The starting design is a 70-residue minibinder that lays three strands against the ferric uptake regulator family protein of Malacoplasma iowae.

Target: MSHNDKYIKKLNDQQYRLTKSRMEILNCLNDDFHSHSIQDIVNHIKSRNKTINTASVYNTIDLLIKEGLVDIYANYESKNQLYEIVDKNNLHIHINCIEQKKNIKEKMPESVKKELIEILNKHNLDFHNIKIEILAKPKDD

Starting binder: MKYYISIFVMEFEEDGKTAYNGRAMVYNEYGELLFLESVILSEPGVTEEDAYAAALRIAEKAEAKLKAQE

This is the structural model for those sequences.
Amino acid sequence: MSHNDKYIKKLNDQQYRLTKSRMEILNCLNDDFHSHSIQDIVNHIKSRNKTINTASVYNTIDLLIKEGLVDIYANYESKNQLYEIVDKNNLHIHINCIEQKKNIKEKMPESVKKELIEILNKHNLDFHNIKIEILAKPKDD
Amino acid sequence: MKYYISIFVMEFEEDGKTAYNGRAMVYNEYGELLFLESVILSEPGVTEEDAYAAALRIAEKAEAKLKAQE
């Protein structure tokens, strides 16, 4: 099941109507290399000659967060928040450096995911989501 | 149960007008999100503080409801 198919099913199960603007927002969030702010999403959709307003993006993002389909991350580059799709099969590690005002998104290596799952198994648990944020500093020399 | 309120206010511009989104969130003590609602204020003269206050009122009402259901 693709990222969009999963989110379409979730929305339909909760009796939300699918709109073109909601599809555009989901397409923007389907990005392995960057997390997106509200303004990033608005700019992306407008660059595609689509009509959308910022309030509509906020409303859709609130819905997706409320349903557990989108997570909020701190933005160390500016005064806003970043958003990312929650997908158990496509986990990421967020590396943030306050001194450099940088947010780095890395795909979680399968070996790291495996070790985290093994820890959960030790406690007879499974996971709903895994969220990793690393606060980093520049190396000396 | 102990609850945590988180308010986030974001300024944006639409059609040349300044507007504010106030997001009200309530978490339980384990970090689970129990409530999320937003208010957008766009009348002339609206401030960031107005949006914060509106979102806080929403969160406090939600918290009171959650406590009553225990």

On the binder's first strand, F8 meets target N80 and Q81, M10 and F12 rest against target Y58, and E14 hydrogen-bonds to target T54. On the second, R23 forms a salt bridge with target D62 and hydrogen-bonds to target Q81 and Y83. On the third, L36 covers target D62 and I65, E37 pairs with target K66, and S38 hydrogen-bonds to target D62.

All structures and binding effects here are computed from modelled interfaces, not measured. Each candidate is made from and compared with the current lead, initially the starting design. Residues belong to the binder unless marked as the target's.

## Candidate 1

Problem: Do F8→Y and L33→V help or harm predicted binding?

Solution: They harm it. F8 lies against target N80 and Q81, while loop residue L33 grazes target I65. The candidate has no reliable modelled placement, so contacts cannot show whether the added hydroxyl or the shorter side chain is responsible.

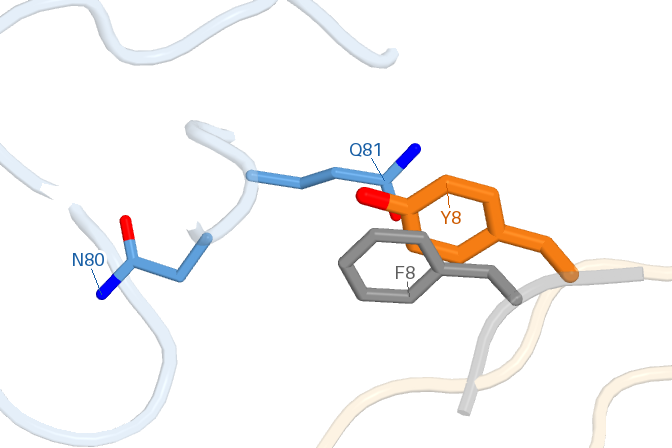
F8→Y beside target N80 and Q81, with the old side chain gray, the new one orange and target residues blue. Only one of the repeated predictions is pictured each time, with dashes for its possible hydrogen bonds; the text follows the consensus of the predictions, so the two can differ.

## Candidate 2

Problem: Would E13→D and L36→K strengthen the modelled grip?

Solution: No, they weaken it greatly, leaving the docking uncertain. E13 only brushes target T54, but L36 covers target D62 and I65. Lysine plausibly suits the greasy I65 poorly, especially with the positive target K66 next door.

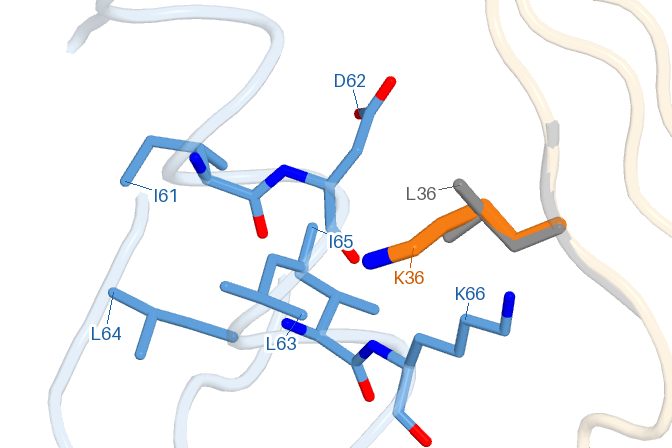
L36→K, laid onto the earlier design's pose, near target D62, I65 and K66.

## Candidate 3

Problem: Is any binding penalty predicted from F8→Y, M25→E and I40→V?

Solution: Yes, a penalty. Alongside the change at position 8, glutamate puts a charge where M25 grazes hydrophobic target I72, and valine shortens the side chain resting on target A55. Either could cost packing, but no dependable structure emerges to check.

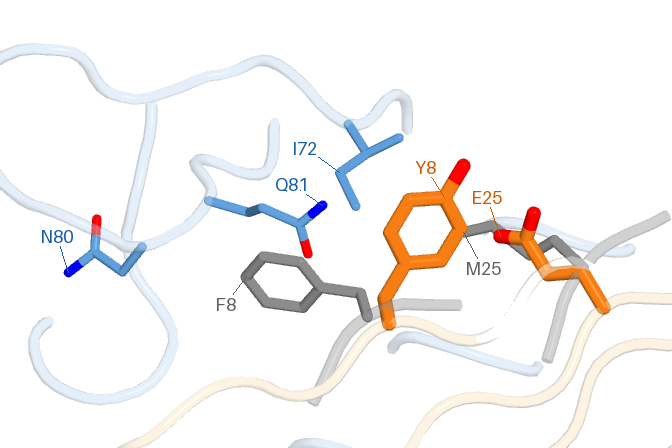
F8→Y and M25→E with target I72, N80 and Q81.

## Candidate 4

Problem: Do F8→Y and R23→S help or harm predicted binding?

Solution: They harm it severely, and the binder's position becomes unclear. Serine has neither the charge nor the reach to replace R23's links to target D62, Q81 and Y83. That likely explains why this candidate falls further than the earlier ones carrying F8→Y.

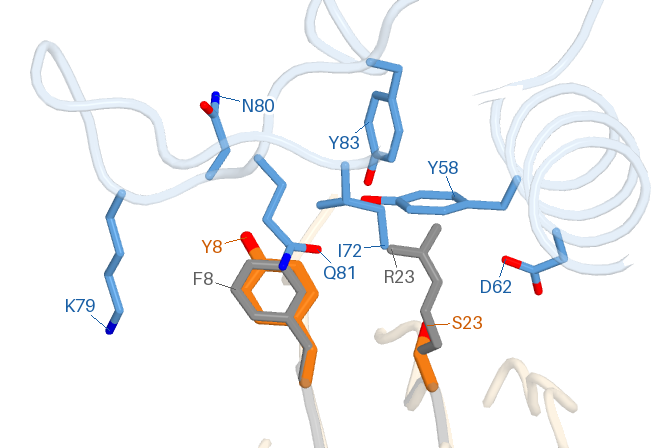
R23→S and F8→Y, laid onto the earlier design's pose, near target D62, Q81 and Y83.

## Candidate 5

Problem: Would F8→Q, E14→A and E48→Q strengthen the modelled grip?

Solution: No, they weaken it. Glutamine removes the ring beside target N80 and Q81, alanine cannot make E14's side-chain hydrogen bonds to target T54, and helix residue E48 loses its charge near target K79. Without a trustworthy docking, these effects stay entangled.

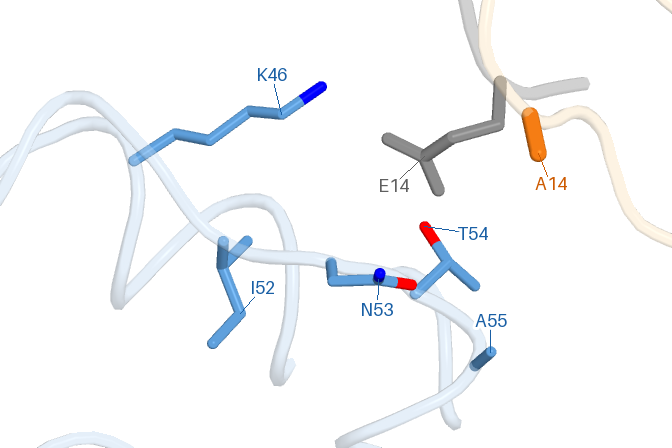
E14→A near target N53, T54 and A55.

## Candidate 6

Problem: Is any binding penalty predicted from N21→S and L36→H?

Solution: Yes, a large one, with no settled placement. Serine shortens a side chain that touches target Y58, and histidine brings a polar ring to target I65. This second polar replacement for L36 suggests that the site prefers hydrocarbon.

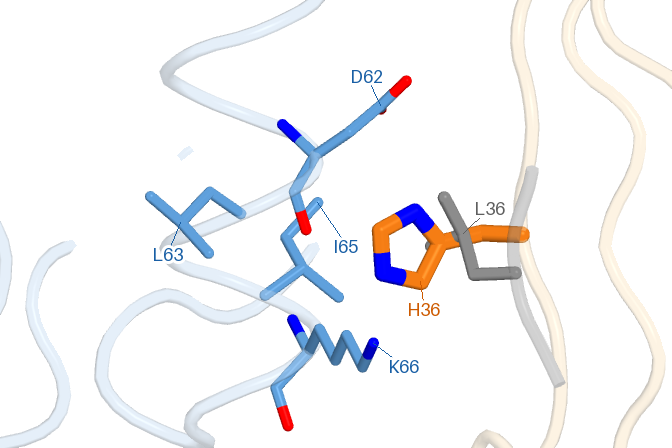
L36→H beside target D62, I65 and K66.

## Candidate 7

Problem: Do F8→Y, E13→D and E14→D help or harm predicted binding?

Solution: They harm it. Both aspartates keep their charge but shorten the reach toward target T54, and aspartate generally favors strands less than glutamate does. The modelled complex is too uncertain to single out a cause.

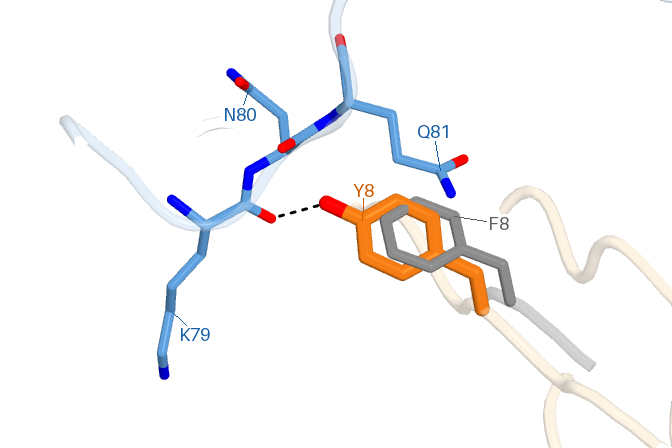
F8→Y beside target K79, N80 and Q81.

## Candidate 8

Problem: Would M10→I, E14→D and N21→W strengthen the modelled grip?

Solution: No, it stays roughly where it was, so the current lead stands. I10 still touches target Y58. D14 keeps target N53 but loses T54, while the larger W21 spans target Y58 and D62. M25 also settles against target I72, and L36 against target K66. Gains and losses may cancel.

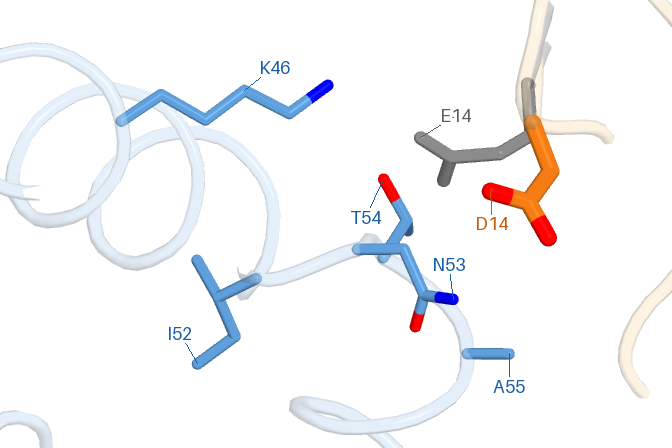
E14→D near target N53 and T54.

## Candidate 9

Problem: Is any binding penalty predicted from F8→M, E14→K and R23→K?

Solution: Yes, a heavy one, and the docking is unreliable. Position 8 loses its ring and position 14 reverses charge. K23 stays positive but lacks arginine's broad, flat hydrogen-bonding group, which may be needed to bridge target D62 and Y83.

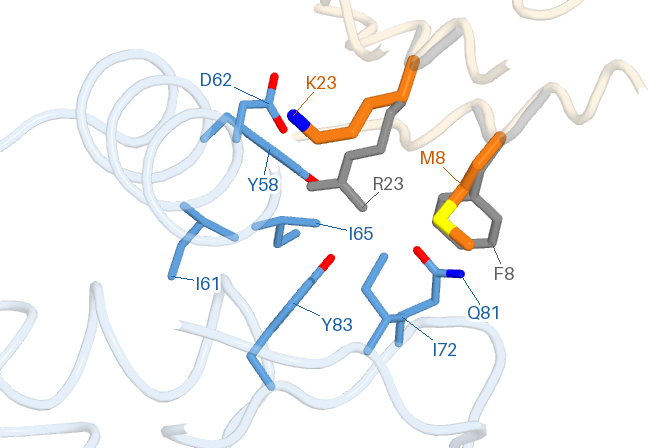
R23→K and F8→M, laid onto the earlier design's pose, near target D62, Q81 and Y83.

## Candidate 10

Problem: Do M10→D and L36→I help or harm predicted binding?

Solution: They help greatly, and this candidate becomes the current lead. M10 merely leans on target Y58, whereas D10 hydrogen-bonds to target Y58, Y83 and the backbone of Q81, and touches target N80. A short carboxylate appears well matched to these tyrosine hydroxyls. I36 stays hydrophobic over target D62 and I65 and adds target K66.

Nearby, F8 reaches target I72 and E11 pairs backbones with target K79, although E14 largely lets go of target N53 and T54. The D10 network is an attractive explanation, but neither substitution is tested alone.

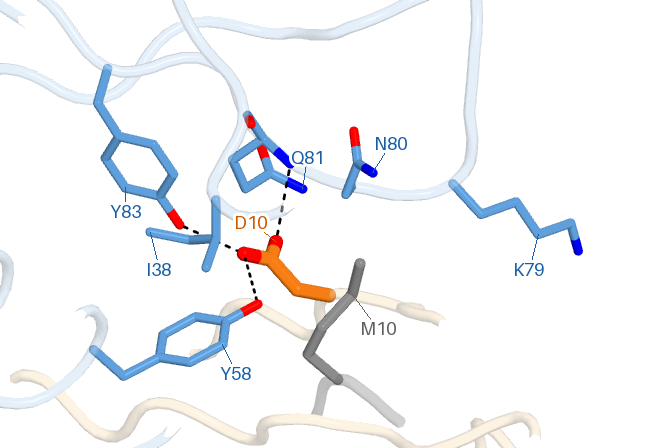
M10→D among target Y58, N80, Q81 and Y83.

## Candidate 11

Problem: Would V9→W, E14→H and I36→H strengthen the modelled grip?

Solution: No, they weaken it sharply, leaving no credible placement. V9 only skims target K79 and Q81, and E14 skims target T54. I36 is more engaged, against target D62, I65 and K66, so histidine is again a suspect, though bulky W9 could contribute.

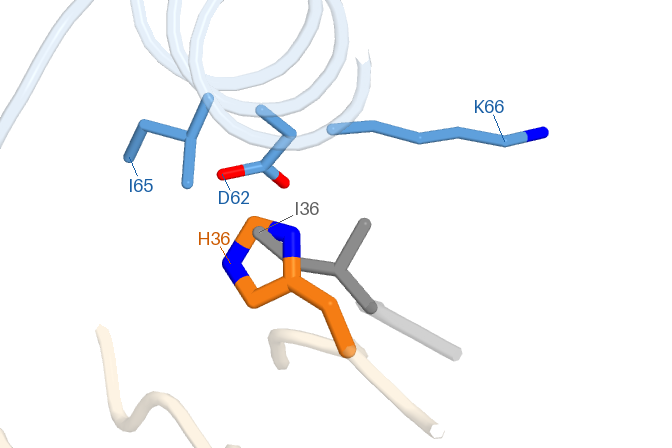
I36→H beside target D62, I65 and K66.

## Candidate 12

Problem: Is any binding penalty predicted from S6→K, F8→Y and E37→K?

Solution: None; there is a bonus, and all three carry forward in the current lead. K6, like serine, makes no lasting contact. Y8 keeps phenylalanine's contacts with target I72 and Q81. Position 37, by now only grazing target D62, does the same as lysine.

Elsewhere, S38 gains a backbone hydrogen bond to target D62, and I40 reaches target T54. The substituted residues' own contacts do not explain the gain, and F8→Y has also appeared in losing candidates.

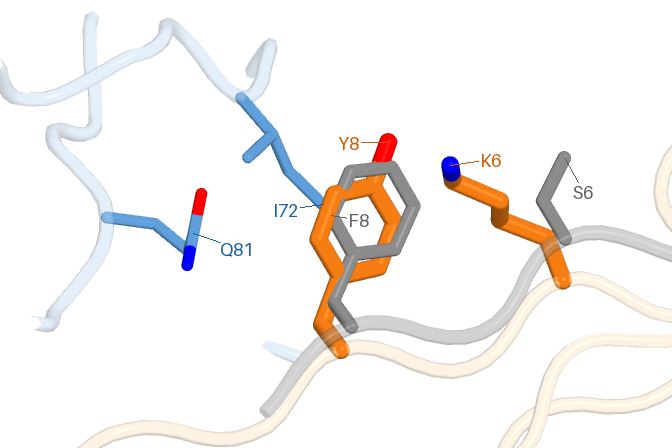
F8→Y and S6→K with target I72 and Q81.

## Candidate 13

Problem: Do V9→A and E14→Q help or harm predicted binding?

Solution: They harm it. In the current lead E14 hydrogen-bonds to target T54, a link Q14 lacks. A9 loses valine's light touch on target K79, E11 loses its backbone pairing with that residue, and D10 packs less against target Y58. Alanine, a poorer strand former, may loosen this stretch.

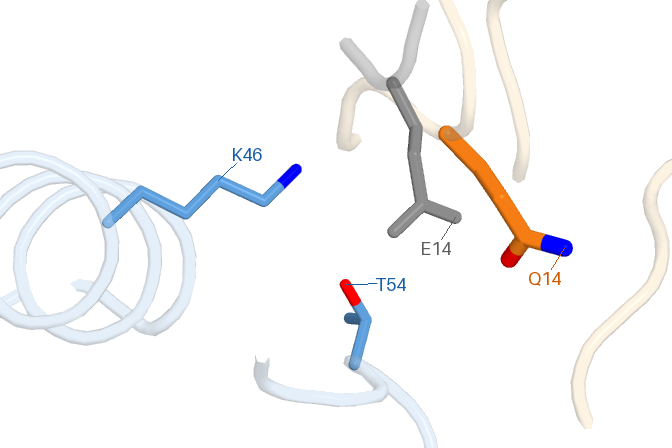
E14→Q near target K46 and T54.

## Candidate 14

Problem: Would E14→N and L34→E strengthen the modelled grip?

Solution: No, it stays about level, and the current lead is kept. N14 gives up the hydrogen bond to target T54, while E34, like leucine, only brushes target K66. The T54 bond therefore looks dispensable, which points toward V9→A in the previous candidate.

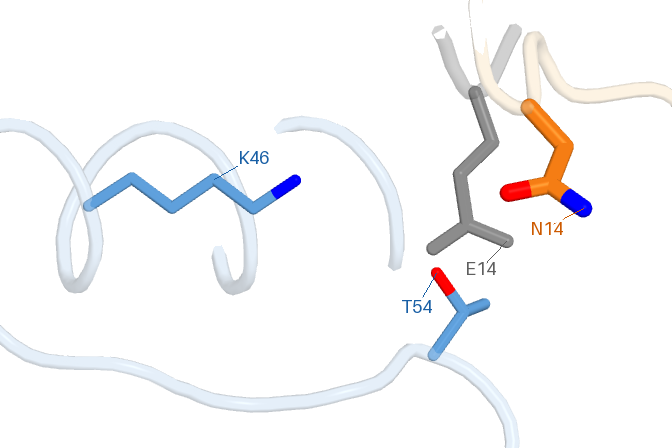
E14→N near target K46 and T54.

## Candidate 15

Problem: Is any binding penalty predicted from Y8→F, E11→Y and E14→R?

Solution: Yes, a steep one. F8 keeps target I72 but loses Q81. Y11 touches target K79 and N80 without the backbone pairing, and R14 no longer hydrogen-bonds to target T54. I40 gains target Y58, but the weakened hold on the target's K79–Q81 loop may outweigh that.

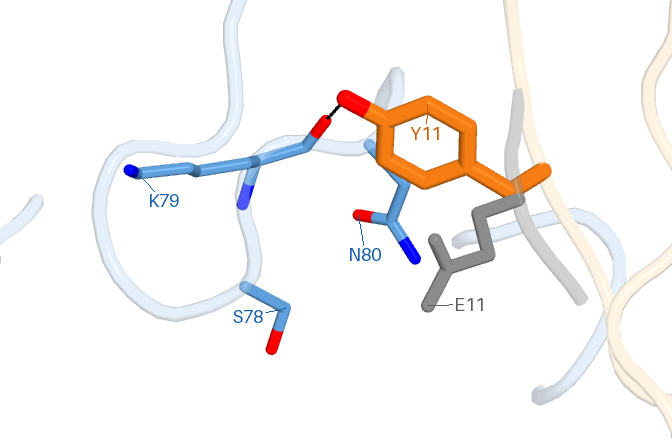
E11→Y beside target S78, K79 and N80.

## Candidate 16

Problem: Do F12→R, L33→M and S38→K help or harm predicted binding?

Solution: They harm it badly, and the docking becomes doubtful. Arginine replaces a hydrophobic ring against target T54 and Y58. Lysine replaces the small hydroxyl bonded to target D62 and may not fit despite its complementary charge. Methionine is a milder change beside target I65 and K66.

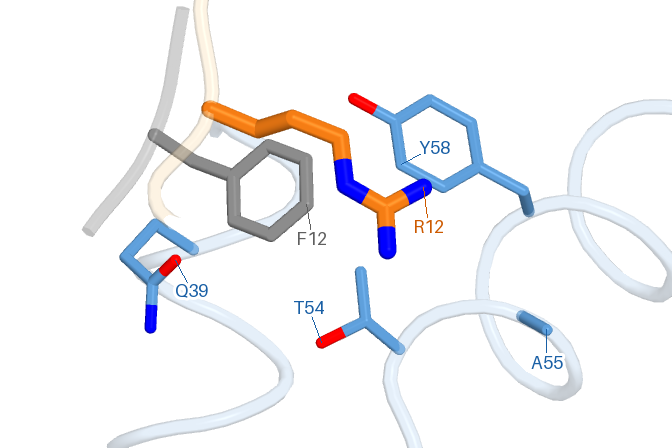
F12→R near target Q39, T54, A55 and Y58.

## Candidate 17

Problem: Would F12→I, L34→D and I40→Y strengthen the modelled grip?

Solution: No, it is essentially unchanged, so none is kept. I12 holds target Y58 and trades target T54 for I38 and Q39. Y40 adds target Y58 to T54 and A55, while D34 remains marginal beside target K66. E11 swaps its pairing with target K79 for a backbone hydrogen bond to target N80. This face seems to accept different hydrophobic shapes.

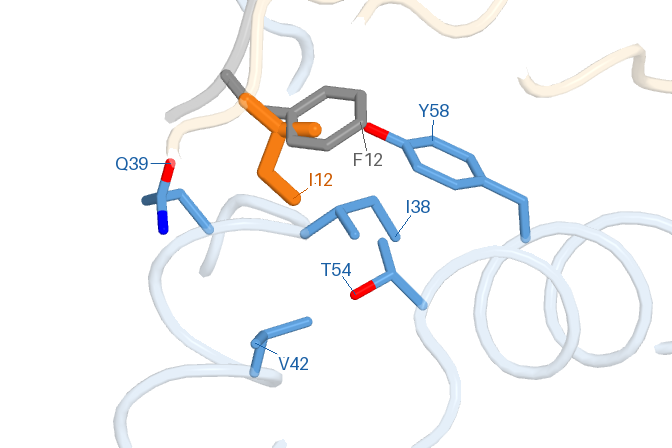
F12→I among target I38, Q39, T54 and Y58.

## Candidate 18

Problem: Is any binding penalty predicted from Y8→R and E14→D?

Solution: Yes, a penalty. R8 keeps target Q81 but loses I72, and D14 lets go of target T54, although I40 gains target Y58. Since shortening position 14 is tolerated in other candidates, losing the ring against I72 is the likelier cause.

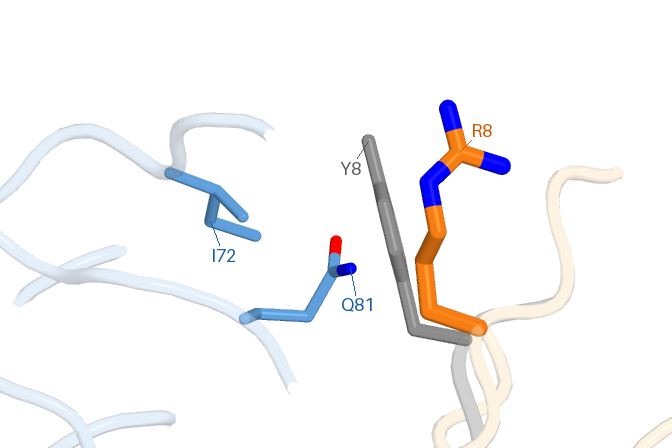
Y8→R beside target I72 and Q81.

## What this target wants

The best design is candidate 12, carrying S6→K, F8→Y, M10→D, L36→I and E37→K. Its modelled interface is confident, and it is predicted to bind far better than the start.

Final binder: MKYYIKIYVDEFEEDGKTAYNGRAMVYNEYGELLFIKSVILSEPGVTEEDAYAAALRIAEKAEAKLKAQE

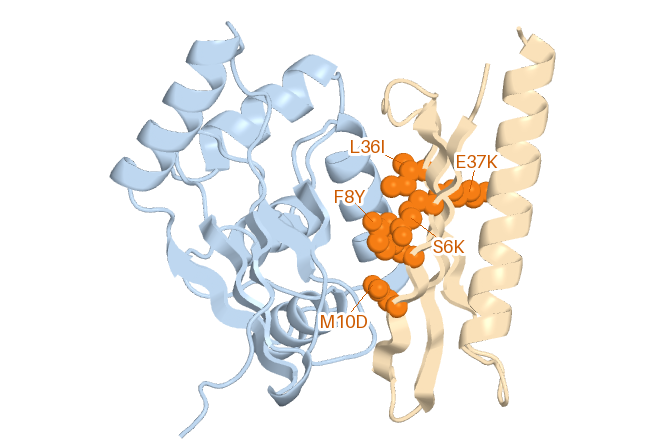
The final complex, with the target pale blue, the binder pale orange and side chains that differ from the start as orange spheres.

The predictions favor a polar center: aspartate at binder position 10 for target Y58, Y83 and the Q81 backbone, arginine at 23 for target D62 and Y83, and serine at 38 for target D62. Around it they favor an aromatic ring at 8 against target I72 and Q81, an aliphatic side chain at 36 against target I65, and hydrophobic bulk at 12 and 40 over target T54, A55 and Y58. Keeping V9 and E11 appears to support the backbone contact with the target's loop at K79.

Positions 14 and 34 look more forgiving, though no candidate with a positive charge at 14 fares well. The predictions disfavor replacing R23, even with lysine, placing lysine or histidine at 36, and introducing long positive side chains at 8, 12 or 38. Because every candidate combines substitutions, each of these preferences is an inference.